# Substitutions in a minibinder against a fungal acyl carrier protein

The binder covered a largely helical surface of a putative mitochondrial acyl carrier protein from Ascomycota, where a strip of leucine, valine and methionine side chains ran between acidic residues. The 82-residue binder met this surface mainly with its first two helices.

Target sequence: MLSRFSSQLRFISAVRPVIPKFQPLRFYSVARPDAEKRILKVVSSFDKIQDPKKVTPTSTFANDLGLDSLDAVEVVMAIEEEFSIQIPDKDADEITSVGDAISYITKNPEAK

Starting binder: SPGYRRRLKVRAFRPILERLIVEEGVPPELREDVHLAVILVALYIPPEDAEPTLRRIIEEVRRLAAQGEPPAPRAAAAVLAQ

Modelled complex:
Amino acid sequence: MLSRFSSQLRFISAVRPVIPKFQPLRFYSVARPDAEKRILKVVSSFDKIQDPKKVTPTSTFANDLGLDSLDAVEVVMAIEEEFSIQIPDKDADEITSVGDAISYITKNPEAK
Amino acid sequence: SPGYRRRLKVRAFRPILERLIVEEGVPPELREDVHLAVILVALYIPPEDAEPTLRRIIEEVRRLAAQGEPPAPRAAAAVLAQ
């Protein structure tokens, strides 16, 4: 549908930004299987994870993975870096599990 | 965003904070309260005053815990009041 709106075109670089509006990513966020895979890798690679096998799509950072509040801050920052976004405090404070992170990323149109 | 700046400051303060937790002998049961208090005030800690401010946070968390109260929000408030 969007690809038929000729008035909604976006250039990749600053060279021709005169076409307003649409964009490769305006209707799409990262697909859930891709977000899940990348988030699982980020979390399981975190240096405070003692048992990477406990990292599942539903694992909670504190209770299941034993991470403290500073670890959760670092995990959120690692997710921000992986998907090239900045997560507001309000949203970051509600990300307390791998599942919360997956849900946030799949709903965020700026995630890459 | 202010959230991202807060997290950057928390990251910057963490090595100092973890060293102080060891040096001050913060008991394991209070360490998460210290972490939470630092997170709550991180935006307001000047980098040049980080270590003395982190010591004050530890001191306030210990004092409030001895009173049986949930110490992190109150310790944060006490540090910010000064």

All structures and changes in binding described here came from computation, not measurement. Each round altered the baseline, the best design up to that point, and was compared with it.

## Round 1: R14H

Arg14, in binder helix 1, formed a salt bridge with target Asp71 and lay against Leu70, near the like charge of Lys48. R14H came out far behind in the prediction. The variant had no reliable pose, perhaps because histidine, shorter and mostly neutral, could not replace the salt bridge.

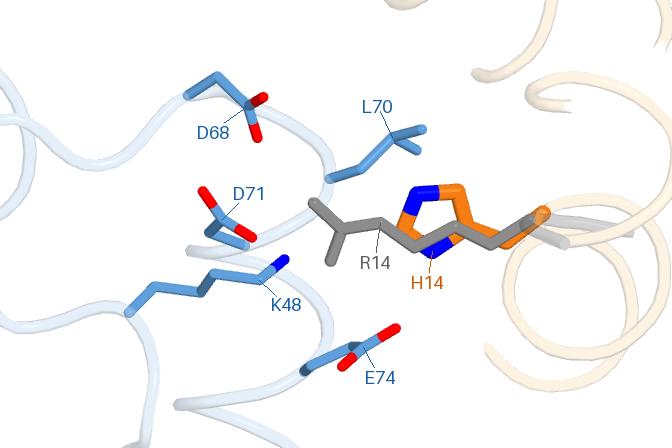
R14H near target Lys48, Leu70 and Asp71, with the old side chain in gray, the new one in orange and target residues in blue. Each close-up shows one of several predicted models, with close polar atoms joined by dashes; a bond that most other predictions lack is treated as absent in the text.

## Round 2: Y4E and R14E

Binder Tyr4 rested on target Glu80 and Gln86, while Arg14 paired with Asp71. Changing both to glutamate was predicted to be highly damaging, and the binder could not be placed with confidence. Repulsion from the acidic surface was plausible at either position.

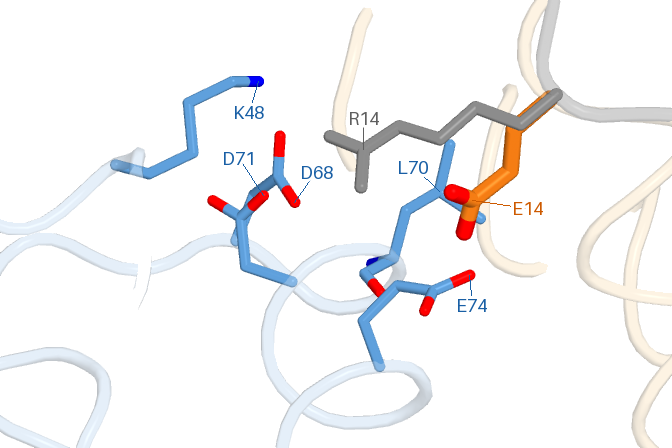
R14E, laid onto the baseline pose, near target Lys48, Leu70 and Asp71.

## Round 3: E32T

Glu32, in binder helix 2, hydrogen-bonded to the side chain and backbone of target Ser69 and lay against the like-charged Asp68. E32T underperformed in silico. Threonine only grazed Ser69, suggesting that the lost hydrogen bonds outweighed any relief from repulsion. Binder His35 gained contact with Asp68, but Leu36 left Ser69 and Arg11 lost its salt bridge to target Glu81.

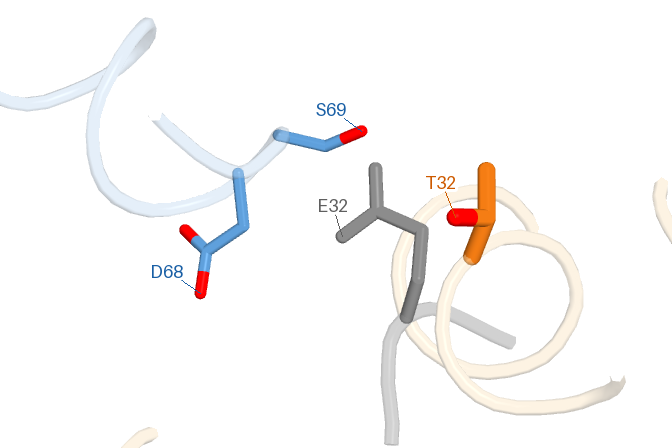
E32T beside target Asp68 and Ser69.

## Round 4: Y4H and R14H

Histidine replaced both binder Tyr4, which touched target Glu80 and Gln86, and Arg14, the partner of Asp71. The pair was predicted to be strongly deleterious. His4 kept only Gln86 and His14 only Leu70. R14H had been very costly alone, so the effect of Y4H remained unclear.

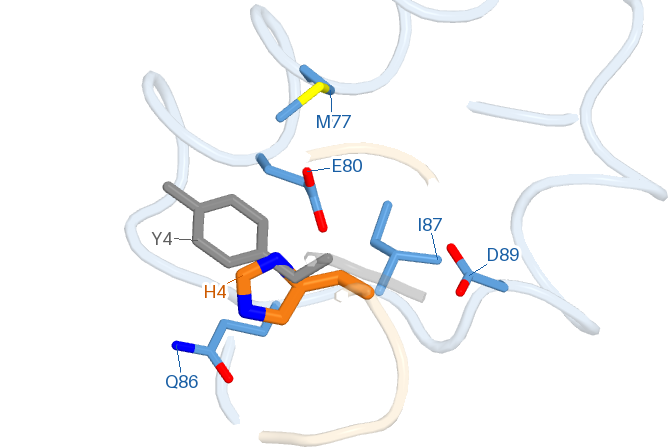
Y4H near target Met77, Glu80 and Gln86.

## Round 5: L8F and R11K

Binder Leu8 and Arg11 both leaned on target Met77, and Arg11 also formed salt bridges with Glu74 and Glu81. This variant came out behind in the prediction. Phe8 hardly reached Met77, while Lys11 kept that contact but lost the salt bridges, and binder Arg14 picked up Glu74. Lysine may have lacked the reach of arginine's broad guanidinium group, although either substitution could have been responsible.

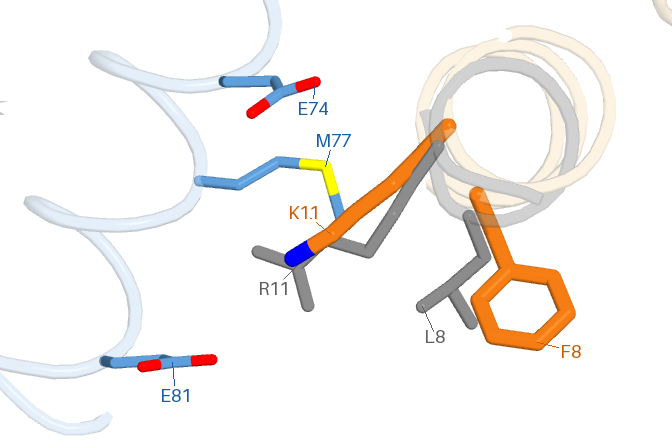
R11K and L8F with target Glu74, Met77 and Glu81.

## Round 6: R31Y

Arg31, in binder helix 2, had no lasting contact with the target. R31Y outperformed the baseline in silico and was carried forward. Tyr31 made no steady contact either. Binder Arg6 lost its salt bridge to target Asp93 and its packing on Asp89, though it still paired with the latter, and Glu32 stopped packing on Asp68. These changes did not explain the gain.

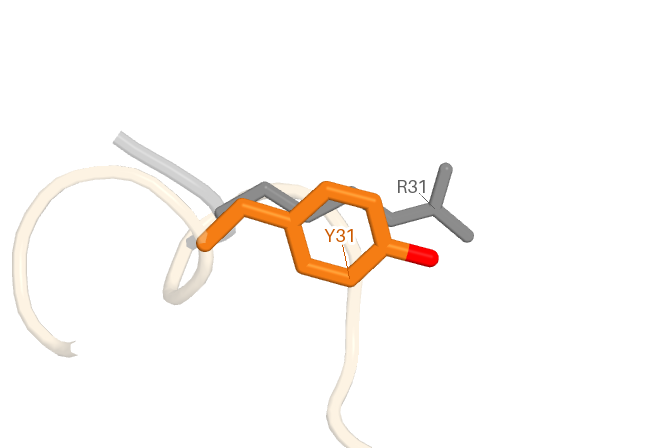
R31Y, with no target residue close enough to be drawn.

## Round 7: R7F and E32T

Binder Arg7 lay across target Val73, Val76 and Met77, formed salt bridges with Glu80 and Asp89, and hydrogen-bonded to the Ile87 backbone. Binder Glu32 held Ser69. The double substitution was predicted to be severely damaging, and no dependable pose emerged. Phenylalanine could supply none of arginine's polar bonds, which probably added to the cost seen earlier for E32T.

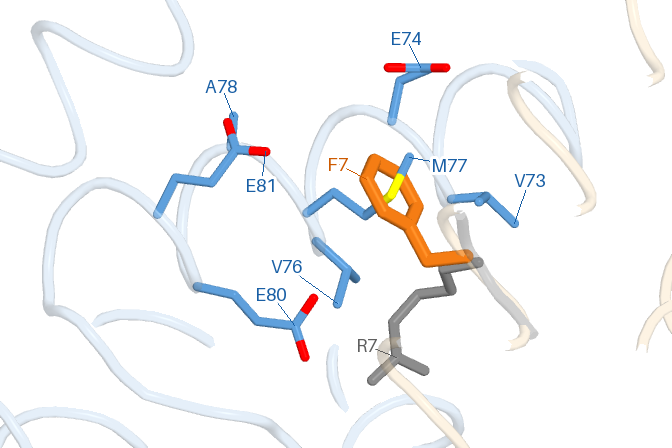
R7F, laid onto the baseline pose, near target Val73, Val76, Met77 and Glu80.

## Round 8: L8Q

Binder Leu8 sat against target Met77. L8Q was predicted to be deleterious. Gln8 only brushed the methionine, and the pose shifted: binder Ser1 lost its hydrogen bond to Gln86, Tyr4 left Glu80, and Arg6 swapped its salt bridge from Asp89 to Asp93. Weaker nonpolar contact may have let helix 1 slip.

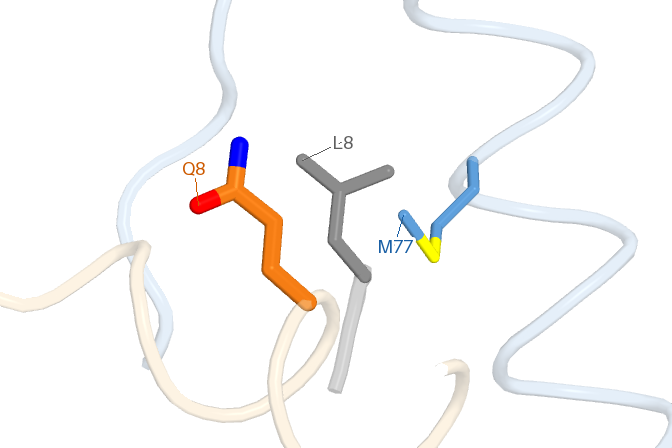
L8Q next to target Met77.

## Round 9: R6Q and I39E

Binder Arg6 paired with target Asp89, and Ile39 in helix 2 nestled against Ser69, Leu70 and Val73. With both replaced, the design fell far behind in the prediction and lacked a credible pose. Losing a salt bridge and pressing a carboxylate onto a nonpolar patch were both possible causes.

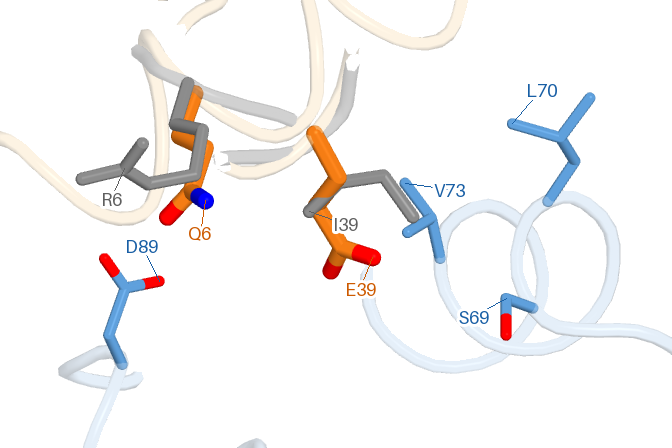
I39E and R6Q, laid onto the baseline pose, with target Ser69, Leu70, Val73 and Asp89.

## Round 10: R14H

Binder Arg14 still contacted target Leu70 and Asp71 in the baseline carrying Tyr31. R14H underperformed by a wide margin in silico. In a shifted pose, His14 touched Leu70 but made no salt bridge, again pointing to the Asp71 pairing as important.

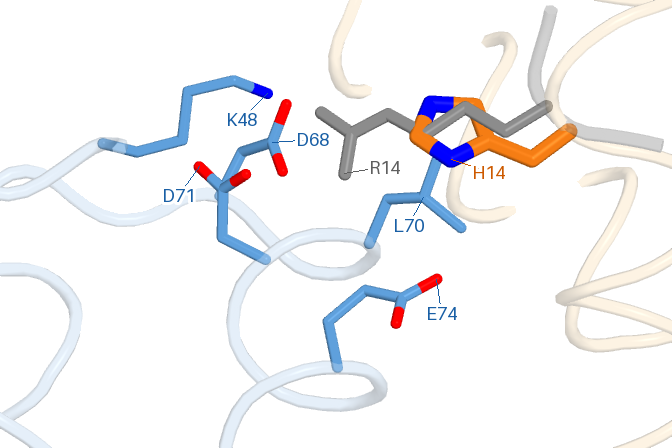
R14H near target Leu70, Asp71 and Glu74.

## Round 11: R7I and E32W

Binder Arg7 linked the target's nonpolar strip to Glu80, Ile87 and Asp89, while Glu32 bonded to Ser69. The prediction rated this pair highly deleterious and gave no trustworthy pose. Both new side chains were hydrophobic, so polar anchoring was probably lost on both helices.

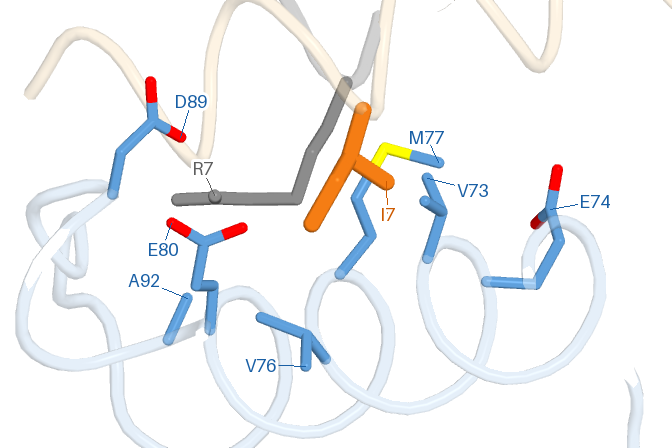
R7I, laid onto the baseline pose, near target Val73, Met77, Glu80 and Asp89.

## Round 12: R14I

Binder Arg14 lay over target Leu70 with its charged tip at Asp71. R14I was predicted to be very damaging, leaving the pose uncertain. Isoleucine might have suited Leu70 and removed the like charge near Lys48, but that apparently could not compensate for the salt bridge.

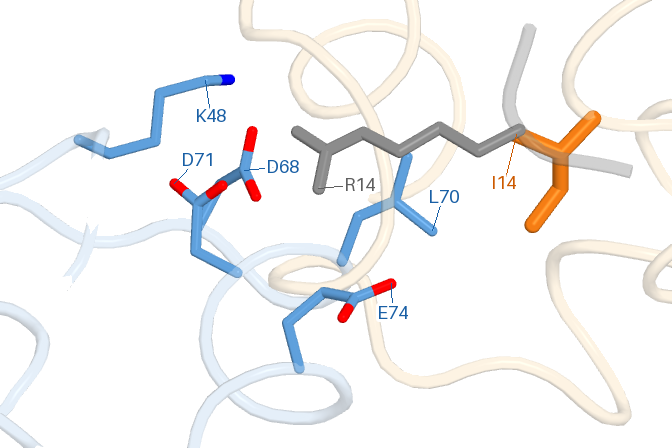
R14I, laid onto the baseline pose, near target Lys48, Leu70 and Asp71.

## Round 13: G3Y and R7L

Binder Gly3 skimmed target Ile87 and Asp89, next to where Arg7 bonded to those residues and Glu80. The variant came out a long way behind in the prediction, with no convincing placement. Leucine could not reproduce those bonds, and tyrosine may have crowded the site, but the effects were not separable.

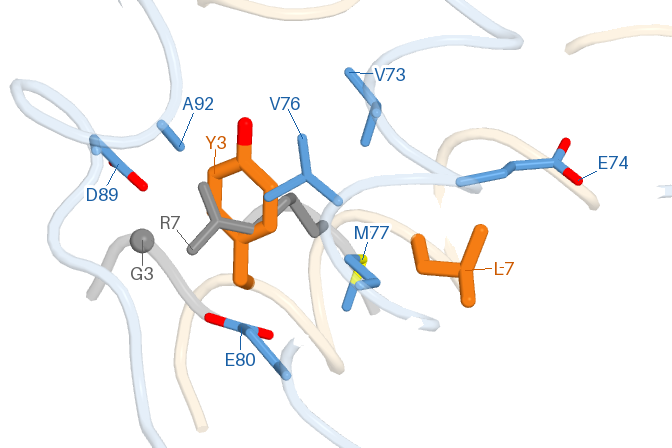
R7L and G3Y near target Val73, Met77, Glu80 and Asp89.

## Round 14: G3Q

Binder Gly3 made only glancing contact with target Ile87 and Asp89. G3Q was predicted to be neutral and was not kept. Gln3 found no steady partner, and nearby losses and gains seemed to cancel: binder Arg6 moved its salt bridge from Asp89 to Asp93, Arg7 traded Val76 for Ala92, and Ser1 released Gln86.

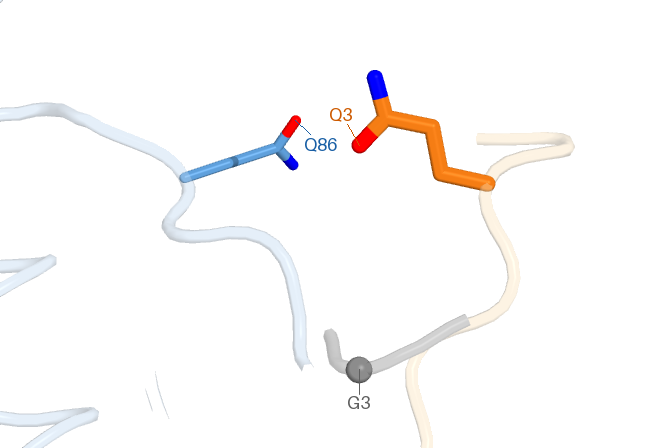
G3Q near target Gln86, with the old binder laid onto the new pose.

## Round 15: R14K and H35Y

Binder Arg14 and His35 both touched target Leu70, with Arg14 also reaching Asp71. Together, the substitutions underperformed in silico. Lys14 stayed on Leu70 and near Lys48 but missed Asp71, while Tyr35 contacted Asp68 as well as Leu70. Binder Ile39 lost Leu70 and Val73, and Arg6 lost its Asp89 salt bridge. The drop was smaller than in other rounds altering Arg14, perhaps owing to the retained charge, though Tyr35 may have contributed.

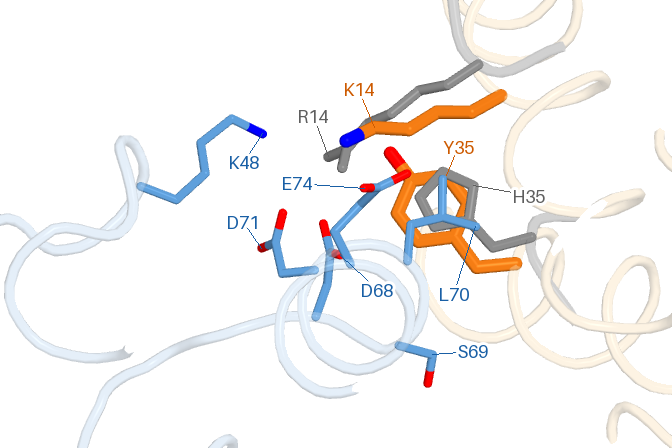
R14K and H35Y around target Lys48, Asp68, Leu70 and Asp71.

## Round 16: A12E and Q67N

Neither Ala12 in binder helix 1 nor Gln67 in binder helix 3 touched the target consistently. The pair was predicted to be beneficial, and both substitutions joined R31Y in the baseline. Glu12 and Asn67 also made no steady target contact, so the interface offered no explanation, and neither could be credited alone.

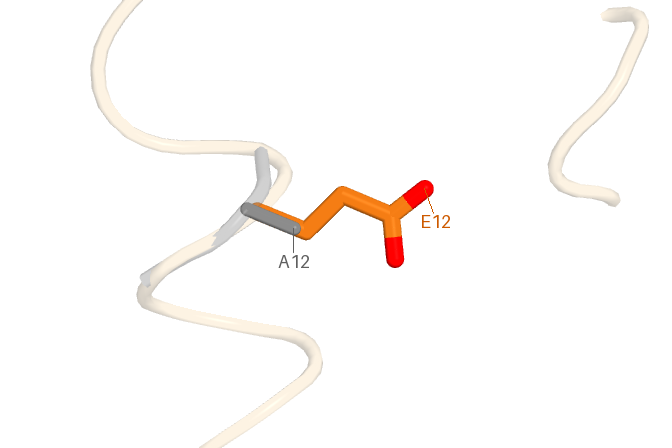
A12E, with no target residue near enough to be shown.

## Round 17: R11L

Binder Arg11 rested on target Glu74 and Met77 and formed salt bridges with Glu74 and Glu81. R11L was predicted to be strongly deleterious, and no reliable pose was found. Leucine could in principle have touched Met77, which suggested that pairing with the glutamates was the more important role.

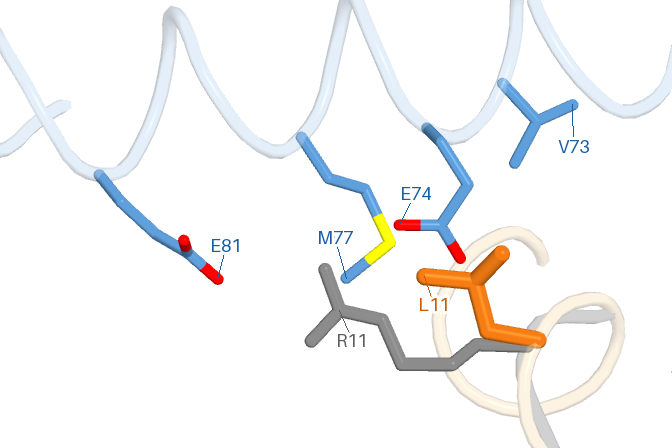
R11L, laid onto the baseline pose, near target Glu74, Met77 and Glu81.

## Round 18: L8R

The target partner of binder Leu8 was still Met77. L8R was predicted to be tolerated, about level with the baseline, and was not adopted. Arg8 kept the Met77 contact, presumably through its aliphatic stem, and added salt bridges to Glu80 and Glu81. These may have offered little because binder Arg7 and Arg11 already engaged those glutamates.

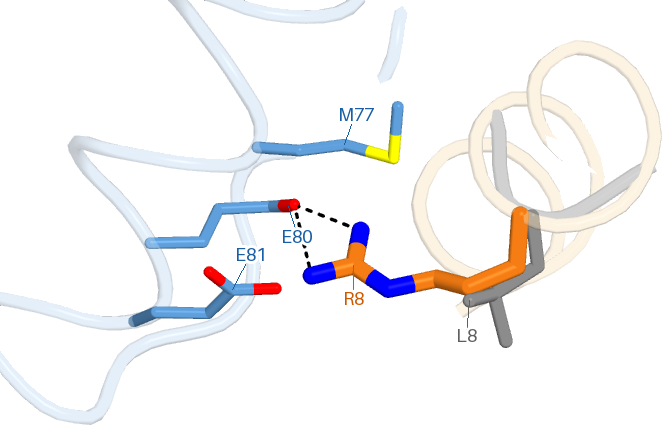
L8R with target Met77, Glu80 and Glu81.

## Round 19: L8I

Binder Leu8, lying against target Met77, was exchanged for its isomer. L8I came out far behind in the prediction. Ile8 scarcely met Met77. Binder Tyr4 left Glu80 while gaining a hydrogen bond to Gln86, Arg6 lost its Asp89 salt bridge, and Ile39 left Val73. Branching close to the backbone may have spoiled the fit, though the contacts did not explain why the loss exceeded that of L8Q.

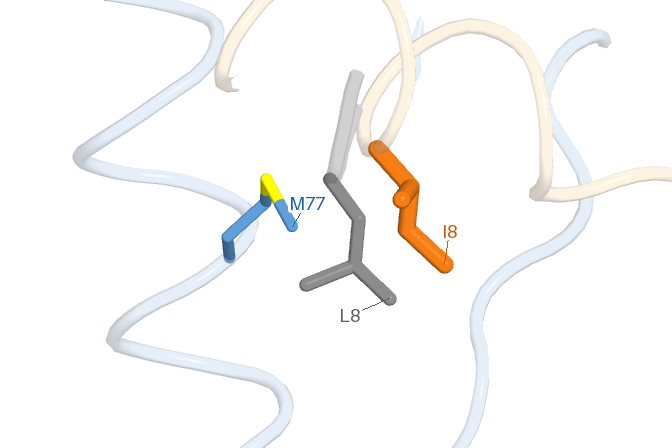
L8I beside target Met77.

## The final design

The best design carried A12E, R31Y and Q67N. It far outperformed the starting binder in silico and had a confidently predicted interface, although none of these substitutions made steady contact with the target.

Final binder: SPGYRRRLKVREFRPILERLIVEEGVPPELYEDVHLAVILVALYIPPEDAEPTLRRIIEEVRRLAANGEPPAPRAAAAVLAQ

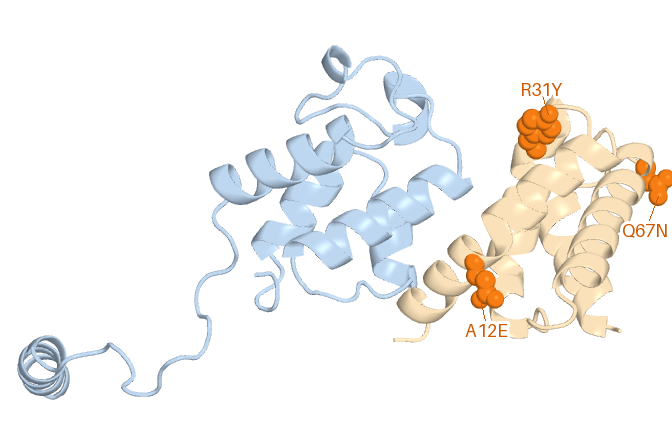
The final complex, with the target in pale blue, the binder in pale orange and the side chains that differ from the start as orange spheres.

## What this target wants from a binder

The predictions favored arginines along binder helix 1, with their stems on the target's nonpolar strip and their tips at its acidic edges. The clearest cases were Arg14, pairing with target Asp71, and Arg11, pairing with Glu74 and Glu81. Arg7, which reached Glu80, Asp89 and the Ile87 backbone, also appeared central, although it was never changed alone.

Binder position 8 needed a side chain that stayed against target Met77, as leucine and arginine did and glutamine and isoleucine did not. On helix 2, the predictions preferred Glu32, hydrogen-bonded to target Ser69, over threonine. Binder Tyr4, Arg6, His35 and Ile39 completed the interface but were altered only in pairs, so their individual requirements remained uncertain.

The predictions argued against uncharged or acidic replacements for the central arginines, and lysine did not reproduce their salt bridges. Added salt bridges did not guarantee a predicted gain, and the improvements that did appear came from positions outside the contact surface.